Designing a minibinder against a chemoreceptor zinc-binding domain-containing protein

The starting design is a helical minibinder of 65 residues that rests its second and third helices on a chemoreceptor zinc-binding domain-containing protein from Alphaproteobacteria.

Target sequence: MSEFLDRAMMTHSAVKNRLVRAIKGEENIDYNTIKRDDACEVGKWIYGEGGQKHATSQIFQEFRRTHAEFHQCASNVLLLHRNGKVAEANAELQRGSFEQKSMEIGSCIVRMKKDPSFW

Starting binder: MSLSERAARIAERIAREKGERNPDMVLYMALEELLEEDGVEEFTREEMREVRRVARRVLRRLRRE

Here is the predicted structure of the unmutated complex.
């Protein structure tokens, strides 16, 4: 459903803002929780109904992989900050691997919305 | 017209008509329209970065208005 995909985009967009607050010390984010790609609403869909319906779709497979990588990149930002590497954490958010996966998530979501076999 | 010029026009319309100011959401909505216009399934990484740069520039300009 396209409403779910729009919400998925909003949810992933919000992760960036949470990470910015976390490296400023304004929010606590659990490293082990953010690293998991199966606990968020999108992850539950990927490993539940979405996976049951779309497992053979190349776009879905790419989205699942990219979503997992997005969570890994998010956890790396927290790890860099935890190790005192604040400038490197910020660089990852703005122009590094996290930023790249954030754009790729959006691209995957648009492609799924346009594919009639999903909807 | 160029990808950048089309992206700027689309981003401005999205921001003004839908009131969207989140750069990631403006990028997402603009990519959806641009892919439809070009009839392609995806843009390259460089093209996506260009659309992102343009969307952010448009939003910065609108904030100053």
């Amino acid at each position: 459903m396209s409403e779910f995909l729009d919400r998925a985009m909003m949810t992933h967009s919000a992760v960036k803002n949470r990470l910015v607050r976390a490296i400023k010390g304004e929010e606590n984010i659990d490293y082990n929780t953010i690293k998991r790609d199966d606990a968020c609403e999108v992850g539950k869909w990927i490993y539940g109904e979405g996976g049951q319906k779309h497992a053979t779709s190349q776009i879905f497979q790419e989205f699942r992989r990219t979503h997992a990588e997005f969570h890994q990149c998010a956890s790396n930002v927290l790890l860099l900050h935890r190790n005192g590497k604040v400038a490197e954490a910020n660089a990852e958010l703005q122009r590094g691997s996290f930023e790249q996966k954030s754009m790729e998530i959006g691209s995957c979501i648009v492609r799924m919305k346009k594919d009639p076999s999903f909807w | 017209m160029s990808l950048s010029e089309r992206a700027a026009r689309i981003a401005e319309r999205i921001a003004r008509e839908k009131g969207e100011r989140n750069p990631d959401m403006v990028l997402y909505m603009a990519l959806e329209e641009l892919l439809e216009e070009d009839g392609v399934e995806e843009f390259t990484r460089e093209e996506m970065r260009e659309v992102r740069r343009v969307a952010r520039r448009v939003l910065r300009r609108l904030r100053r208005e």

On the binder's second helix, M25, Y28 and L35 cover a largely nonpolar patch around target M9, M10 and V110, while E32 and E36 pair with target K113 and K114. Arginines on its third helix face target E99, Q100, M103 and E104. All structures and effects described here come from computation, not experiment. Mutations are always in the binder, and each round is compared with the current lead, at first the starting design.

Q: Round 1 tries Y28E + R45L. Y28 hydrogen-bonds to target D6 and K113 and lies against M9, I109 and V110, while R45 touches Q100 and pairs with E104. What happens?

A: Predicted affinity is about unchanged, and the lead stays. E28 forms a salt bridge with target K113 but sits near the like-charged D6, and L45 rests on Q100 and M103. Gains and losses may cancel.

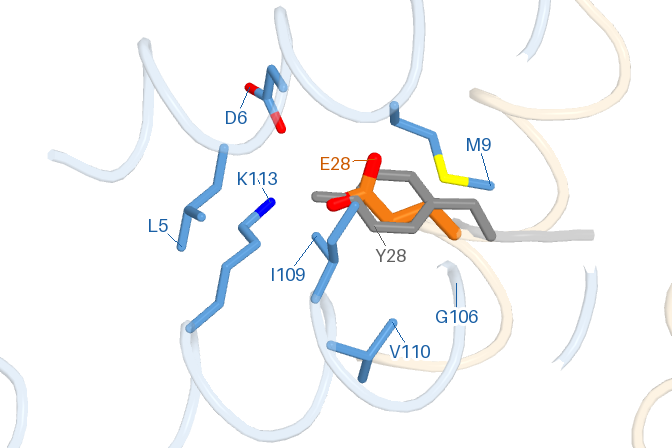
Y28E near target D6, M9, V110 and K113, with the old side chain gray, the new one orange and target residues blue. The close-ups each come from a single predicted structure, whose polar contacts are dashed; only those that persist from model to model count as bonds in the text.

Q: Round 2 makes R56K, where the arginine lies near the target's positive K16. Does the exchange matter?

A: The modelled interaction holds level, so R56 stays. K56 has no lasting target contact, and the hydrogen bond from binder D24 to target S13 also disappears without evident cost.

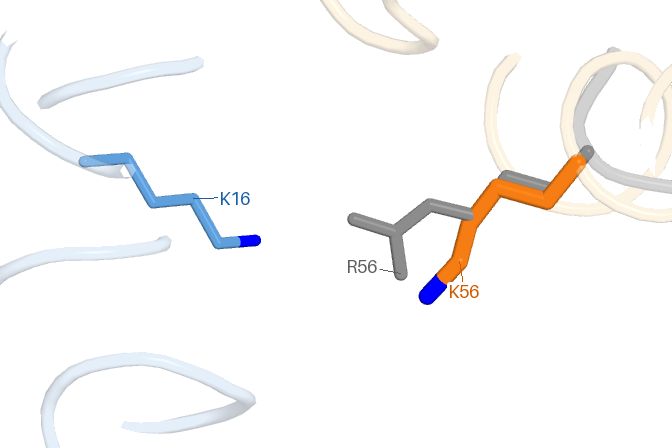
R56K beside target K16.

Q: Round 3 combines D24L + R56T. D24 hydrogen-bonds to target S13, and R56 neighbors K16. How does the pair fare?

A: It is expected to reduce affinity and is dropped. The variant cannot be placed reliably on the target, so there are no new contacts to interpret, and neither mutation can be singled out.

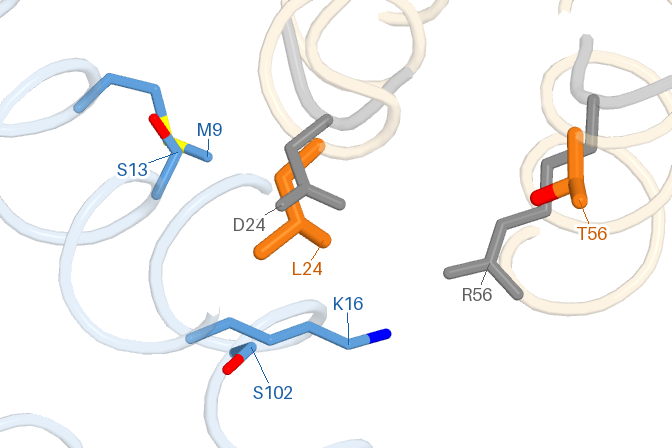
D24L + R56T with target M9, S13, K16 and S102.

Q: Round 4 tests M25A + L27M. M25 lies against target M9 and M10, while L27 just grazes M103. What is the effect?

A: The modelled interaction gets weaker, its geometry is uncertain, and the lead is unchanged. Alanine may be too short to cover the target methionines, although L27M could also contribute.

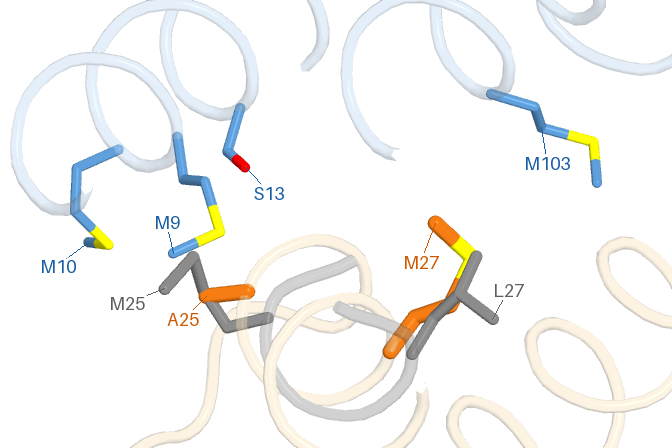
M25A + L27M with target M9, M10, S13 and M103.

Q: Round 5 makes D24V alone, replacing the aspartate bonded to target S13. What follows?

A: This is expected to reduce affinity, with no dependable binding arrangement, and D24 stays. Since round 2 loses the same bond harmlessly, the cause may be a nonpolar side chain in polar surroundings, or valine's poor fit to a helix.

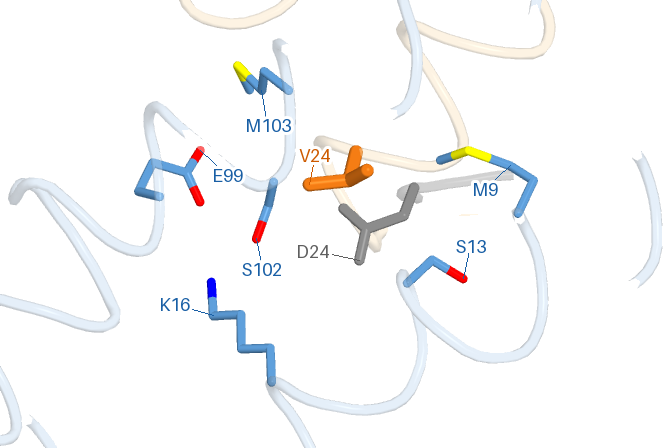
D24V near target S13, K16, E99 and M103.

Q: Round 6 places V40D in the binder's loop, where the valine has no persistent target contact. Does a charge here count?

A: Predicted affinity is much the same, and V40 is kept. D40 makes a backbone hydrogen bond to target K114, which apparently adds little.

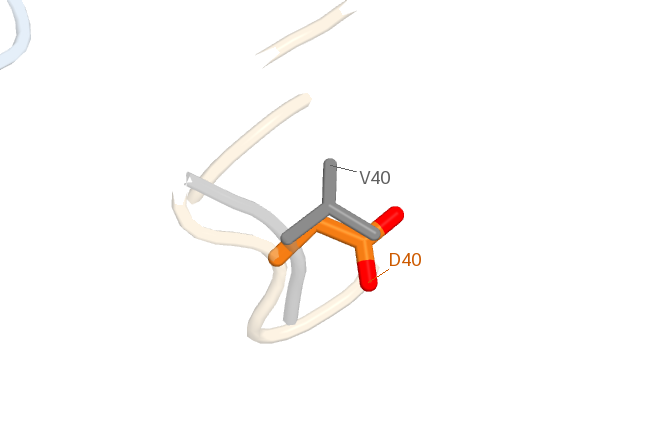
V40D, with no target residue close enough to be drawn.

Q: Round 7 tries M25I + M48F. M25 covers target M9 and M10, and M48 lightly brushes M103 and S107. What comes of it?

A: The modelled interaction gets weaker, no trustworthy placement emerges, and both are discarded. As in round 4, the flexible M25 may be missed, but the rigid ring at 48 could equally be a poor fit.

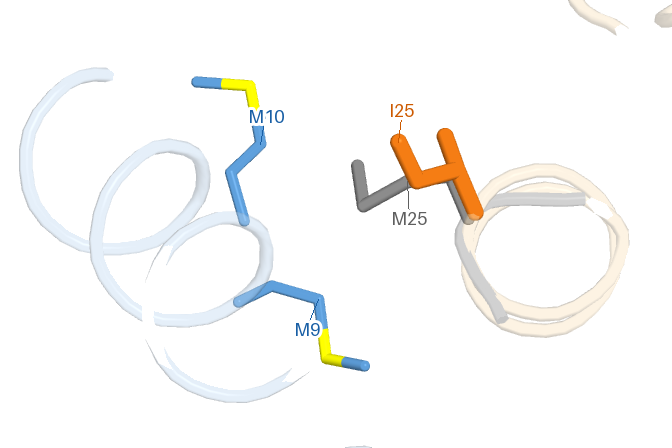
M25I near target M9 and M10, with the variant laid onto the earlier design's pose.

Q: Round 8 introduces M29Y + R49Y. M29 has no regular target partner, while R49 hydrogen-bonds to target Q100 and leans on M103. How does the design respond?

A: The pair is expected to enhance affinity and becomes the current lead. Y49 lies against target M103, and Y29 only skims D6. An aromatic ring plausibly suits the methionine surface, but neither tyrosine is tested alone.

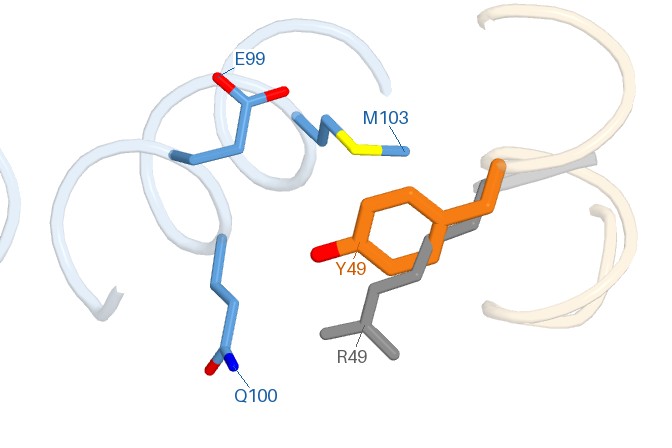
R49Y with target E99, Q100 and M103.

Q: Round 9 revisits R56K. In the current lead, R56 pairs with target E99 as well as neighboring K16. What does lysine do here?

A: The modelled interaction hardly shifts, and R56 remains. K56 is still near target K16 but loses the salt bridge, while binder R52 gains a hydrogen bond to the backbone of target Q94. The bridge from 56 seems dispensable.

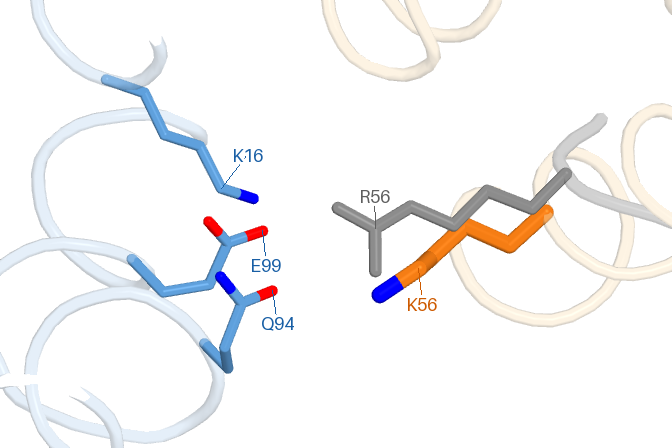
R56K with target K16, Q94 and E99.

Q: Round 10 tests R45Y + M48S. R45 pairs with target E104, and M48 is in faint contact with M103 and S107. What is the result?

A: No real change in affinity is expected, so the lead stands. Y45 rests on target Q100, and S48 just reaches M103. As in round 1, the salt bridge to E104 appears replaceable.

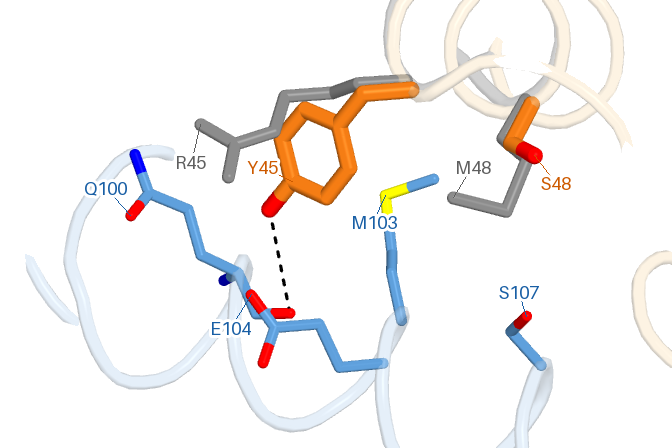
R45Y + M48S with target Q100, M103, E104 and S107.

Q: Round 11 makes L35V, shortening a side chain that sits on target V110. Which way does it go?

A: The modelled interaction gets stronger, and V35 joins the lead. The valine now lies against target K114. A compact group may fit better beside the lysine's hydrocarbon stem, and this gain belongs to a single mutation.

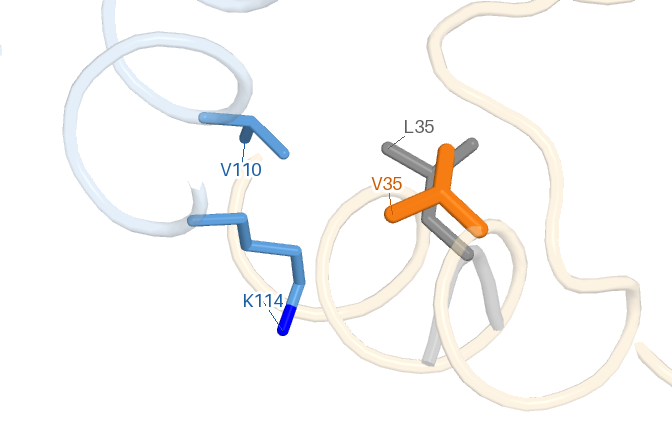
L35V with target V110 and K114.

Q: Round 12 combines E32M + R56D. E32 pairs with target K113 and touches V110 and K114, while R56 is near K16. What do these charge changes do?

A: They are expected to reduce affinity sharply and are dropped. M32 touches target V110, K113 and K114 but cannot form a salt bridge, and D56 finds no stable partner. The lost charge pairing at 32 is a likely cause, though R56D may share responsibility.

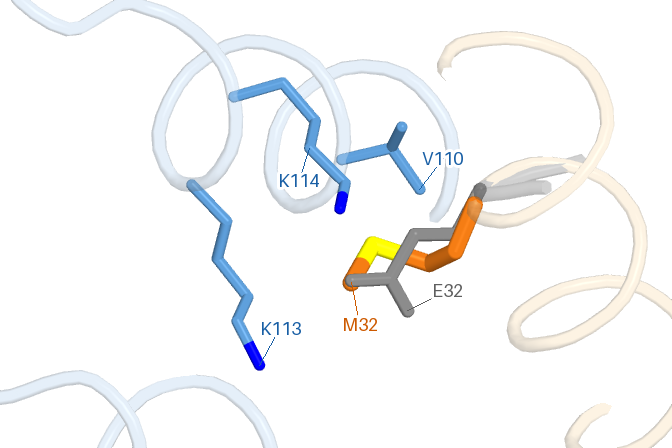
E32M with target V110, K113 and K114.

Q: Round 13 tries R45I + R52K. R45 pairs with target E104, and R52 pairs with E99 while touching M103. What happens without these arginines?

A: The modelled interaction gets stronger, and both mutations are carried forward. I45 sits on target Q100 and M103, K52 keeps the bridge to E99 despite nearby K16, and binder E41 gains a bridge to target R111. Nonpolar packing at 45 may help, but leucine made similar contacts in round 1 without a net gain, so the credit is unresolved.

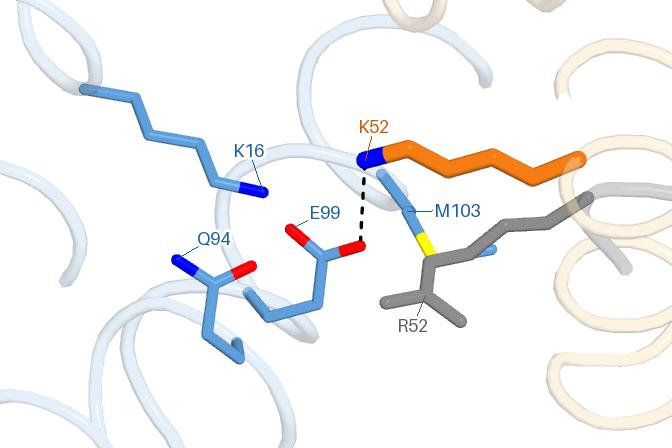
R52K with target K16, Q94, E99 and M103.

Q: Round 14 makes L31F + E41D. L31 has no consistent target contact, and E41 pairs with target R111. How do they fare?

A: The modelled interaction gets much weaker, and neither is kept. F31 gains no contact, D41 scarcely reaches target R111, and binder V35 and M48 lose their packing on target K114 and S107. The bulky ring might disturb the binder's helices, but its effect cannot be separated from that of E41D.

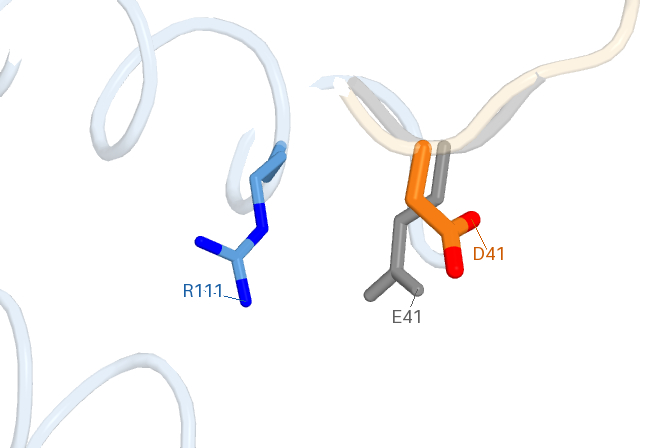
E41D beside target R111.

Q: Round 15 tests E32R + R56N. E32 pairs with target K113, has a backbone hydrogen bond to K114 and lies near D6, while R56 neighbors K16. What is the outcome?

A: This is expected to reduce affinity greatly, and the lead holds. R32 pairs with target D6 but crowds the positive K113, which loses its hydrogen bond to binder Y28, and N56 has no settled contact. Together with round 12, this suggests that 32 needs an acid, although both variants also remove the positive charge at 56.

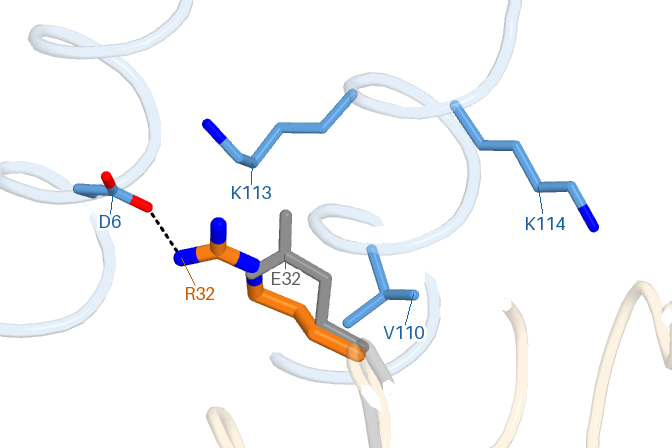
E32R with target D6, V110, K113 and K114.

Q: Round 16 puts E41R + E42P in the loop. Both glutamates pair with target R111, and E42 is also near the target's acidic E62. What follows?

A: The pair is expected to enhance affinity and enters the lead. P42 rests on target R111, which R41 hardly touches. Elsewhere, binder L31 meets target S107 and binder E32 gains a bridge to target K114. A reshaped loop may seat the second helix better. The bridges to R111 seem unnecessary, which points toward L31F in round 14.

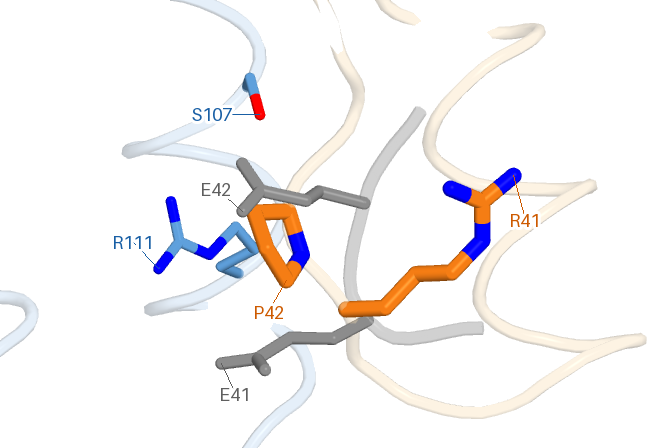
E41R + E42P with target S107 and R111.

Q: Round 17 tries L27F + P42E. L27 lies on target M103, and P42 on R111. Does anything shift?

A: Predicted affinity stays about level, so L27 and P42 remain. F27 still touches target M103, and E42 regains the bridge to R111 along with its closeness to E62. Proline therefore seems inessential, unless F27 offsets its loss.

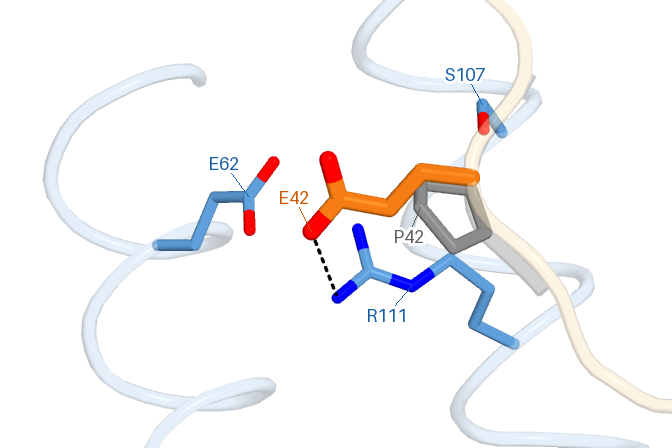
P42E with target E62, S107 and R111.

Q: Round 18 makes N22D + P42L. N22 only brushes target S13, and P42 sits against R111. How does the design fare?

A: The modelled interaction gets far weaker, and both are rejected. The binder adopts a different pose, with D22 paired to target K114 and L42 grazing target A14. These contacts describe the move without explaining which mutation causes it.

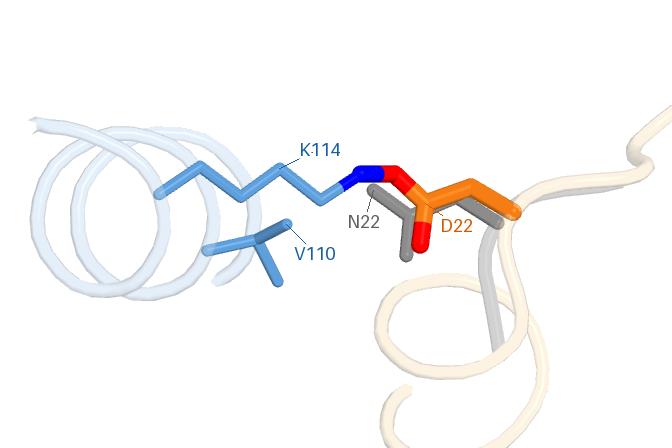
N22D with target V110 and K114, the old binder laid onto the new pose.

The best design overall comes from round 16 and carries M29Y + L35V + E41R + E42P + R45I + R49Y + R52K. Its interface is confidently modelled, and its predicted affinity is far above that of the start.

Final binder: MSLSERAARIAERIAREKGERNPDMVLYYALEELVEEDGVRPFTIEEMYEVKRVARRVLRRLRRE

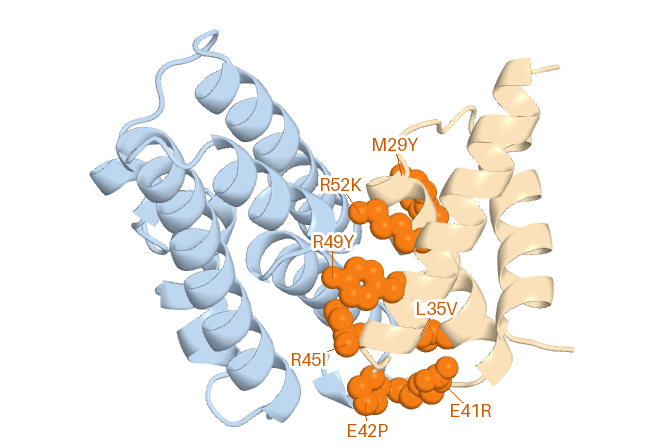
The whole final complex, with the target pale blue, the binder pale orange and side chains that differ from the start as orange spheres.

The predictions favor nonpolar cover for the target's exposed methionines and V110, bordered by matching charges. On the binder's second helix, M25 covers target M9 and M10, and Y28 spans M9, I109 and V110 while hydrogen-bonding to D6 and K113. Position 35 favors compact valine over leucine, and glutamates at 32 and 36 meet the target's K113 and K114. On the third helix, the favored design places I45, M48 and Y49 around target M103, with lysine at 52 facing E99. In the loop, P42 and V40 lie against target R111 without needing a salt bridge.

The predictions argue against a nonpolar residue at 24. More tentatively, because these mutations come only in pairs, they disfavor replacing M25, removing the acid at 32 or the positive charge at 56, enlarging L31, and combining N22D + P42L.